# Substitutions in a minibinder against a Vibrio DUF1488 protein

The target was a DUF1488 family protein from Vibrio.

Target sequence: MEVDAWDFSESEFWYKQNLDALMFDAEYDGDRYTFAIPVGVINDHFGTDDSKEDAFDNYQENIGDFQDMAARFASDVESDDETPHYFIGSDDFSDYF

Starting binder sequence: LPPGAQGELRRLERDFVRELARVLREAEPEFARRLAEAREAGRRAGPSGEAAEAEAEAIQDIEDDRDSLVFMEERPFVVRVRALYARNQ

Predicted structure:
């Protein structure tokens, strides 16, 4: 996938309880894809408490950096067939953020 | 909070409760459909531990999604309350 071809202009984000993850989406070549990042991964990076509230604050304050990471990650990793199409774990977050 | 800001806080709380109730009410038909499907699948599989386990997992998924809706509705309320306190320091 081409990094610059990702479209985040209509991106939404939400919480998925059974993954304990922040989810967001983007469009590539007419298809919508979902990304999942465990809230603990986000909070560990930013040094904040382990709460979904802090993870969402961290995301909303840094949306551009998260979107850049997602596009670079998706250029290297094949999507799953089912939501979440991309799962960004601790090592991946460290590698791409 | 000063008395005028206390009135605003009560309004924000009232609006949040009303909006949360609306969102949950609008989602209920889909949750009911998913629950019925999970119970029907359990019946087709017959009375076994595996079927009961699958049904319990499906019910937990529905509850998790409901909790996620609550969390996502809480966010704009929390932001507005934070802003109210910040401008009344």
């Amino acid at each position: 996938m081409e990094v610059d071809a990702w479209d985040f202009s209509e991106s939404e984000f939400w919480y998925k309880q059974n993954l304990d993850a922040l989810m967001f989406d983007a469009e590539y070549d007419g298809d919508r894809y979902t990304f999942a990042i465990p809230v603990g991964v986000i909070n560990d990076h930013f040094g904040t408490d382990d709460s979904k509230e802090d993870a969402f604050d961290n995301y909303q304050e840094n949306i551009g950096d998260f979107q850049d990471m997602a596009a670079r990650f998706a250029s290297d990793v094949e999507s799953d067939d089912e939501t979440p199409h991309y799962f960004i774990g601790s090592d991946d977050f460290s590698d791409y953020f | 909070l000063p008395p005028g800001a206390q009135g605003e806080l009560r309004r924000l709380e009232r609006d949040f409760v009303r909006e949360l109730a609306r969102v949950l009410r609008e989602a209920e038909p889909e949750f009911a459909r998913r629950l019925a499907e999970a119970r029907e699948a359990g019946r087709r599989a017959g009375p076994s531990g595996e079927a009961a386990e699958a049904e319990a997992e499906a019910i937990q998924d529905i509850e998790d999604d409901r909790d996620s809706l609550v969390f996502m509705e809480e966010r704009p309320f929390v932001v507005r309350v934070r802003a109210l306190y910040a401008r009344n320091q």

All structures and outcomes described here were predicted by computation, and none was measured in a laboratory.

## Round 1

The starting binder received D64N, R75Y and V78M in its second helix, and the modelled interface improved, making this variant the incumbent. N64 kept its contact with target Q17 and added N18. Y75 still lay against target F56 and hydrogen-bonded to Q60, but replaced arginine's salt bridge to D57 with a hydrogen bond. M78 reached target E53, which the shorter valine had not steadily touched, while binder M72 lost contact with target F13. Any of the substitutions could have supplied the gain.

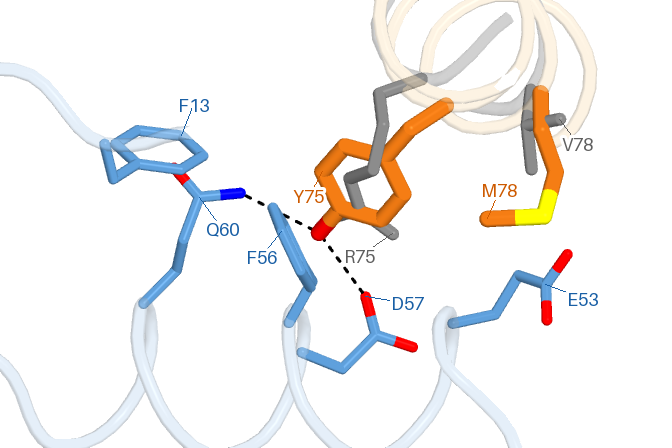
R75Y and V78M beside target F13, E53, F56, D57 and Q60, with old side chains gray, new ones orange and target residues blue. Here and below, any dashes link polar atoms that lie close in one sampled model; some don't hold up in repeat predictions, and the text doesn't count them.

## Round 2

With D65Y, F71H and M78K, the modelled interface deteriorated sharply, and the incumbent stayed. Binder D65 had formed a salt bridge with target K16, F71 had nestled among target Y15, K52, E53 and F56, and M78 had touched target E53. The variant could not be placed reliably, perhaps because it removed a charge pair and made nonpolar positions polar.

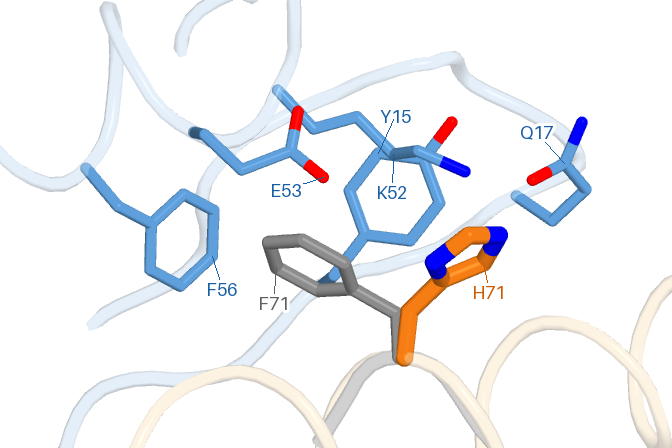
F71H overlaid on the incumbent's pose, with target Y15, Q17, K52, E53 and F56.

## Round 3

D67E and S68D improved the modelled interface and were carried forward. The longer E67 turned a simple contact with target Q17 into a hydrogen bond. D68 gave up serine's bond to the backbone of target Y15 but bonded to both backbone and side chain of Q17, whose NH groups suit a carboxylate.

Binder N64 gained a bond from its backbone to target Q17 but stopped resting against N18. Binder Y75 gained a bond to the backbone of target D57, and M72 traded target Y15 for F13. A fuller network around the Q17 loop plausibly explained the result.

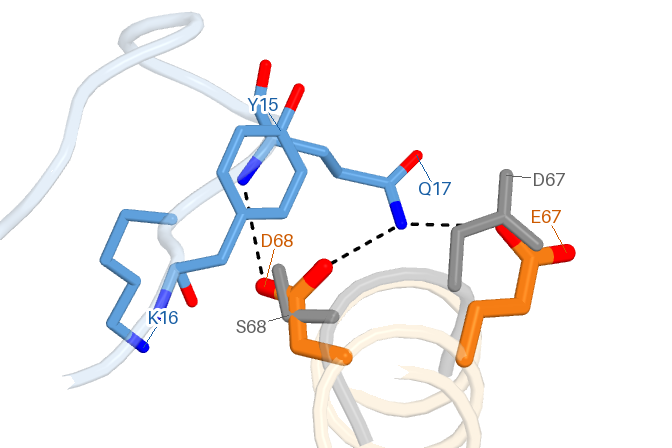
S68D and D67E beside target Y15, K16 and Q17.

## Round 4

N64Q and Y75K caused a large deterioration in the modelled interface and were dropped. Binder N64 had hydrogen-bonded to target Q17 and N18, while Y75 had covered target E53 and F56 and bonded to D57 and Q60. No dependable binding arrangement emerged. Glutamine may have been too long, or lysine a poor replacement for a ring, despite the acidic residues nearby.

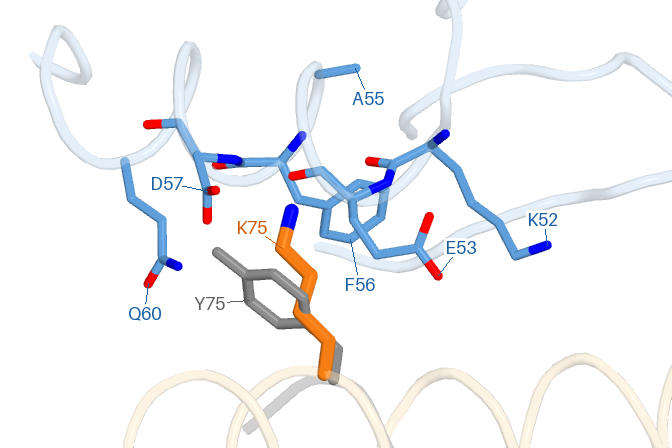
Y75K overlaid on the incumbent's pose, near target E53, F56, D57 and Q60.

## Round 5

After A52R and D61N, the modelled interface was essentially unchanged, so the incumbent remained. Binder position 52 had no lasting target contact with either side chain, and position 61 only grazed target N18 as either acid or amide.

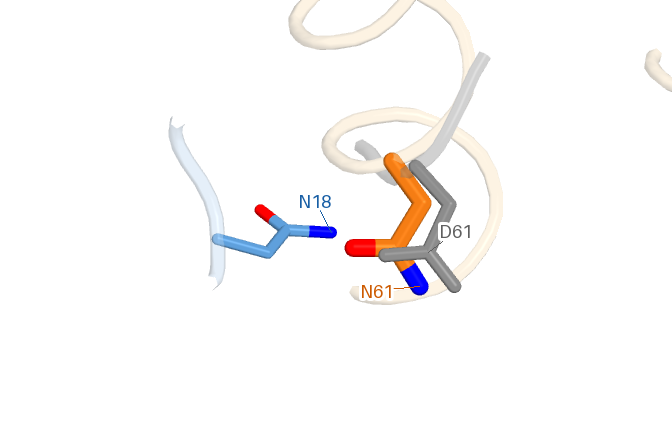
D61N beside target N18.

## Round 6

The pair D65N and D68A made the modelled interface deteriorate severely and was discarded. Neutral asparagine could not keep the salt bridge to target K16, and alanine's side chain could not hydrogen-bond to target Q17. Either loss might explain why the binder's position became uncertain.

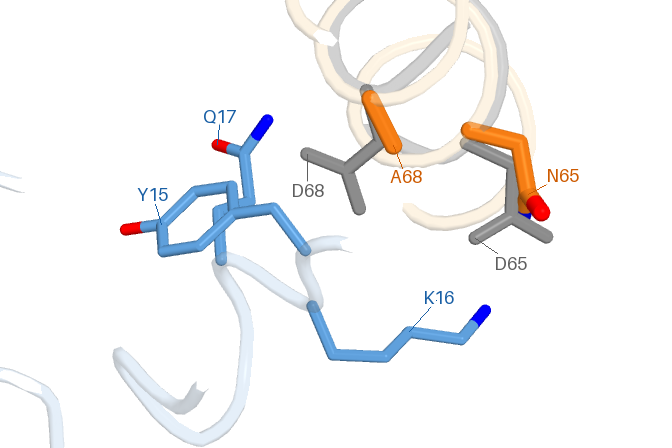
D68A and D65N overlaid on the incumbent's pose, with target Y15, K16 and Q17.

## Round 7

When D65E, F71I and Y75N were introduced, the modelled interface deteriorated greatly, and the incumbent stood. The variant had no trustworthy placement. E65 preserved the charge facing target K16 but lengthened its reach, while I71 and N75 removed the rings that had met target F56. Lost aromatic surface was a plausible cause.

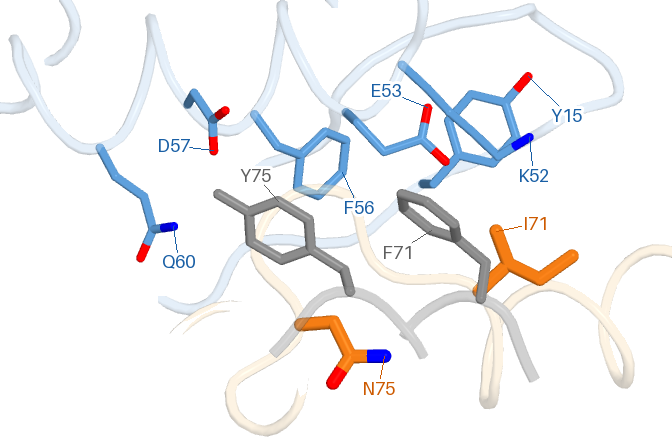
Y75N and F71I overlaid on the incumbent's pose, near target Y15, F56, D57 and Q60.

## Round 8

N64D and Y75R restored two starting residues, and the modelled interface deteriorated steeply. The variant lacked a reliable binding mode and was rejected. Both residues had made target contacts in the starting binder, so context probably mattered. For example, D64 now sat one helical turn from the added D68, possibly crowding negative charge beside target Q17.

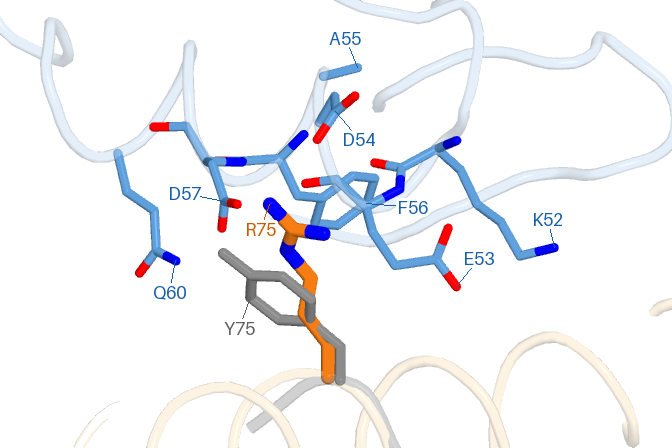
Y75R overlaid on the incumbent's pose, near target E53, F56, D57 and Q60.

## Round 9

D68K and F71L brought a major deterioration of the modelled interface, and neither was kept. Lysine reversed the charge near target K16 and could not accept hydrogen bonds from Q17. Leucine offered no flat ring to target Y15 and F56. With the variant's placement unresolved, these explanations remained inferences.

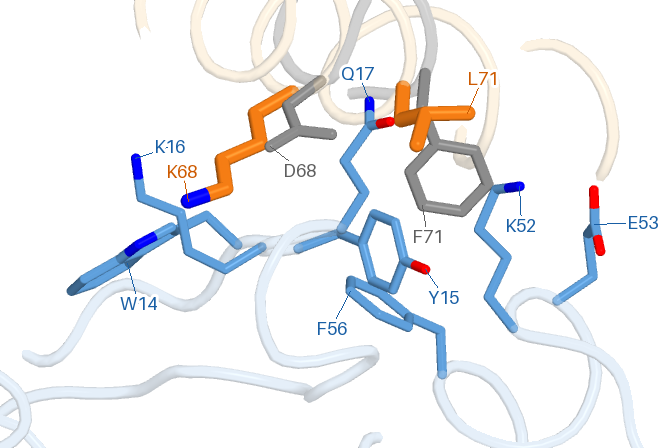
F71L and D68K overlaid on the incumbent's pose, near target Y15, K16, Q17 and F56.

## Round 10

Under E67M and D68Q, the modelled interface deteriorated heavily, leaving the incumbent in place. Both carboxylates that had bonded to target Q17 were gone, and no convincing complex was predicted. Methionine hydrogen-bonds poorly, and glutamine may have lacked the charge or short reach that suited this loop.

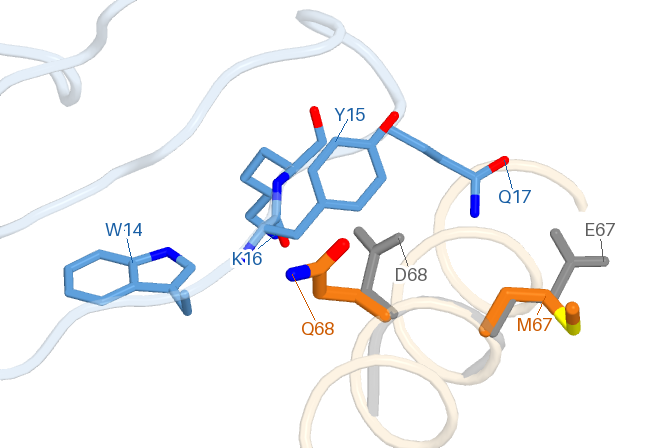
D68Q and E67M overlaid on the incumbent's pose, with target W14, Y15, K16 and Q17.

## Round 11

Combining D68H, F71P and M78F made the modelled interface deteriorate drastically, and all were dropped. The binder found no clear seat. Proline removed the ring beside target Y15 and F56 and may have distorted the helix, although bulky rings facing target Q17 and E53 could also have contributed.

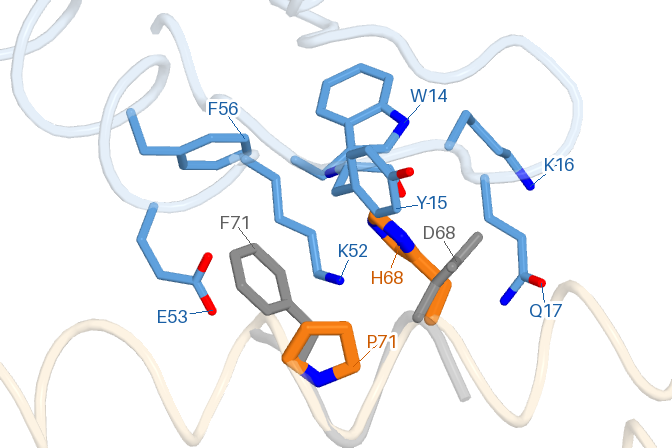
F71P and D68H overlaid on the incumbent's pose, near target Y15, Q17, E53 and F56.

## Round 12

R14E and E67D left the modelled interface about level and were not adopted. Position 14, in the binder's first helix, made no persistent target contact before or after. The shorter D67 only brushed target Q17, suggesting that the hydrogen bond from E67 was dispensable and that S68D had mattered more in round 3.

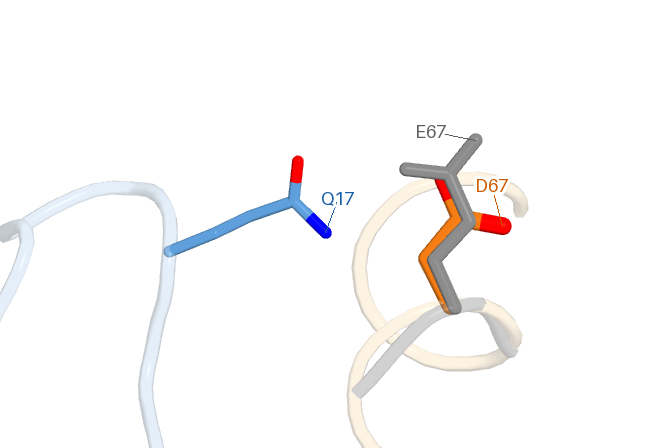
E67D beside target Q17.

## Round 13

With E57L and P76R in the binder's second helix, the modelled interface improved greatly, giving a new incumbent. The contacts did little to explain this. Binder position 57 still had no stable target contact, R76 merely skimmed target F13, and M72 regained target Y15. Removing a proline beside Y75 may have steadied the helix, but its effect was not separated from that of E57L.

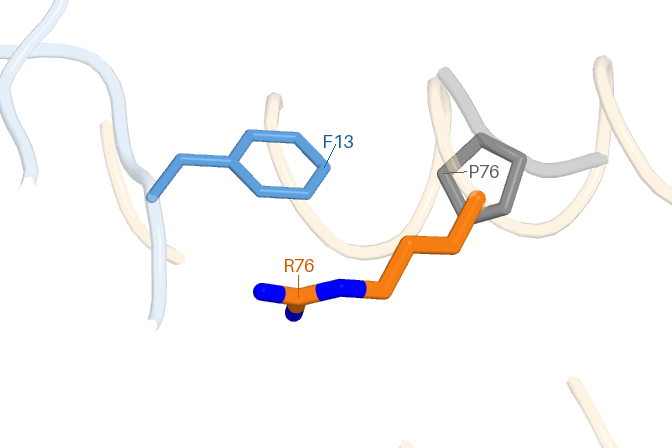
P76R beside target F13.

## Round 14

D65W and M72F produced a large deterioration in the modelled interface and were rejected. W65 lost the salt bridge to target K16 and found no steady partner. Flexible M72 had fitted against target F13, W14, Y15 and F56, whereas the stiffer F72 retained only F13 and F56. Binder Y75 also lost its bond to the backbone of target D57. Either substitution could have been costly.

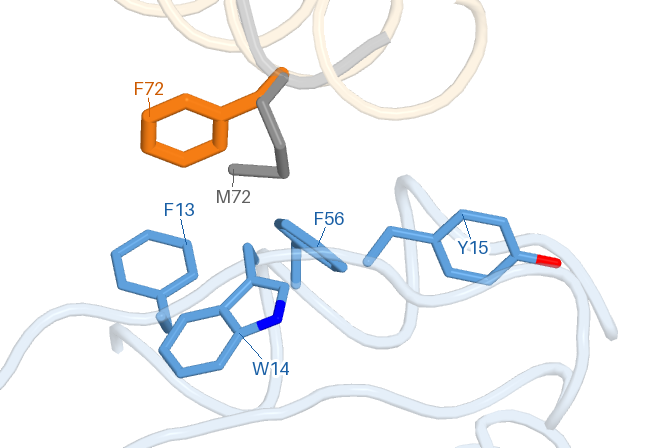
M72F beside target F13, W14, Y15 and F56.

## Round 15

Following F71T and Y75S, the modelled interface deteriorated sharply, and the incumbent held. The binder could not be docked with confidence. These small side chains probably left target F56 uncovered, and serine's hydroxyl was unlikely to reach target D57 and Q60 as tyrosine's had.

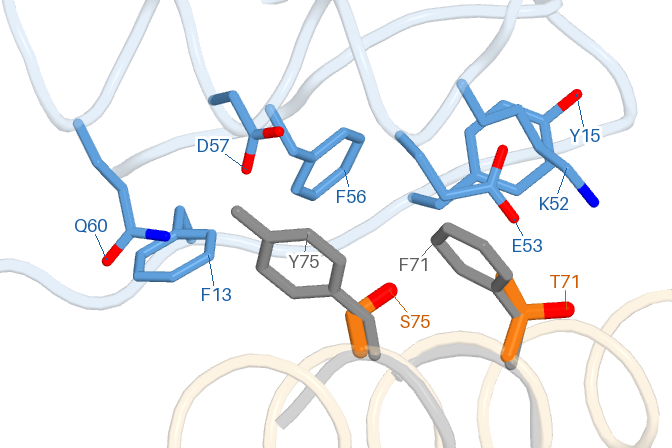
Y75S and F71T overlaid on the incumbent's pose, near target Y15, F56, D57 and Q60.

## Round 16

D61N, D65M and F71H led to severe deterioration of the modelled interface and were set aside. Binder D61 by now hydrogen-bonded to target N18, though D61N had been tolerated in round 5. As in round 2, losing the salt bridge to target K16 and placing histidine against Y15 and F56 seemed likely reasons for an undefined binding mode.

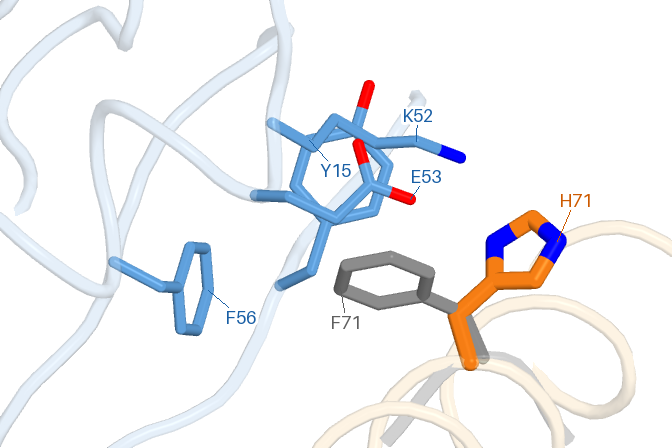
F71H overlaid on the incumbent's pose, with target Y15, K52, E53 and F56.

## Round 17

Once M72F and Y75L were made, the modelled interface deteriorated greatly, so the incumbent was retained. No reliable geometry was obtained. Leucine lacked the hydroxyl for bonding to target D57 and Q60, and F72 may again have fitted poorly along the target strand at W14 and Y15.

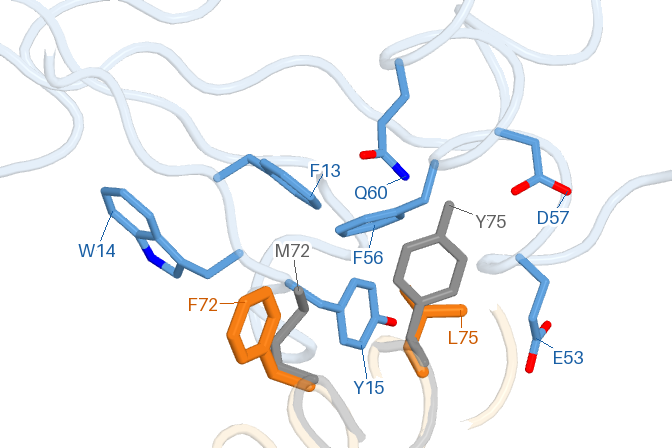
Y75L and M72F overlaid on the incumbent's pose, near target W14, Y15, F56, D57 and Q60.

## Round 18

F71W, M72W and Y75W made the modelled interface deteriorate drastically, and none was kept. The original side chains had all converged on target F56. Tryptophans probably overfilled that shared space, although the predicted arrangement was too uncertain to confirm it.

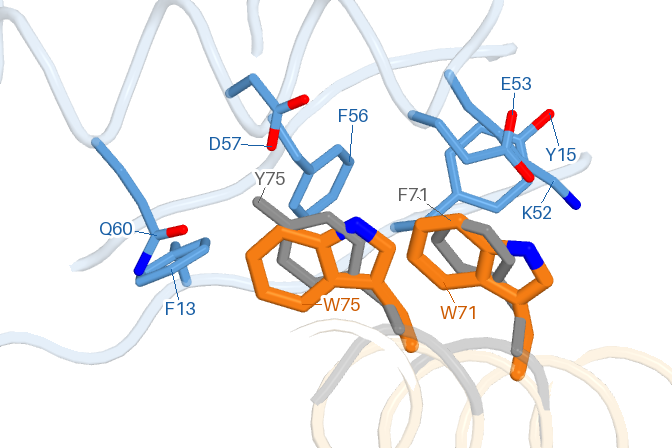
Y75W and F71W near target Y15, E53, F56, D57 and Q60.

## Round 19

With D61I, N64T and D68W, the modelled interface deteriorated steeply, and the incumbent stayed. The replaced residues had all hydrogen-bonded to the target loop at Q17 and N18. Branched or bulky replacements presumably disrupted that network, and the variant had no well-defined position on the target.

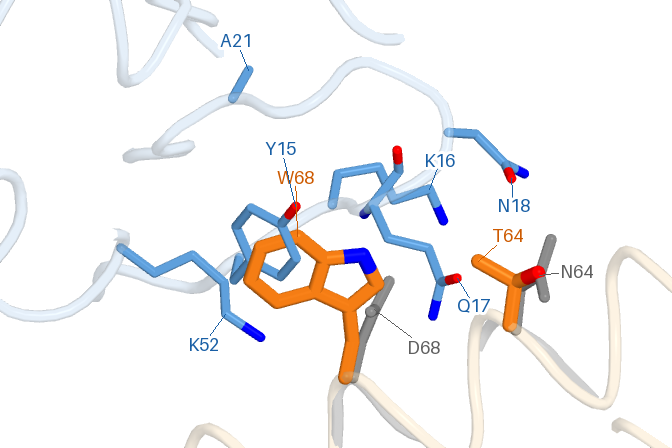
D68W and N64T overlaid on the incumbent's pose, near target Y15, K16, Q17 and N18.

## The best design and what the predictions favor

The best design came from round 13. It carried E57L, D64N, D67E, S68D, R75Y, P76R and V78M, and its modelled interface was confidently predicted and greatly improved over the start.

Final binder sequence: LPPGAQGELRRLERDFVRELARVLREAEPEFARRLAEAREAGRRAGPSGEAAEAEALAIQDIENDREDLVFMEEYRFMVRVRALYARNQ

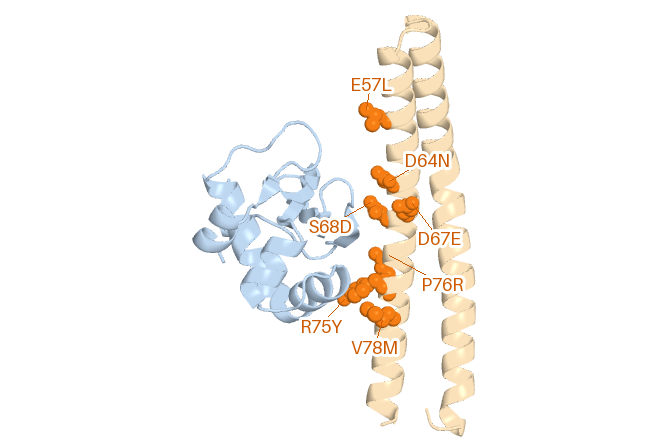
The whole final complex, with the target pale blue, the binder pale orange and side chains that differ from the start as orange spheres.

The predictions favored a binder helix with a polar stretch followed by a largely nonpolar one. In the polar stretch, D65 paired with target K16, while short, polar N64 and D68 hydrogen-bonded to the target loop around Q17. Binder positions 61 and 67 appeared more tolerant of conservative changes.

Around target F56, the favored binder residues were an aromatic F71, a flexible M72 and Y75, which combined a ring with hydrogen bonds to target D57 and Q60. Farther along, M78 touched target E53, and R82, which was never varied, formed a salt bridge with target D57. Binder L57 and R76 were strongly favored together despite little direct contact, possibly through helix stability.

The predictions argued against removing the acids at binder positions 65 and 68, replacing the rings at 71 and 75 with smaller or charged side chains, and adding bulk around target F56. Because substitutions always came in groups, these preferences were better supported for each patch than for any single residue.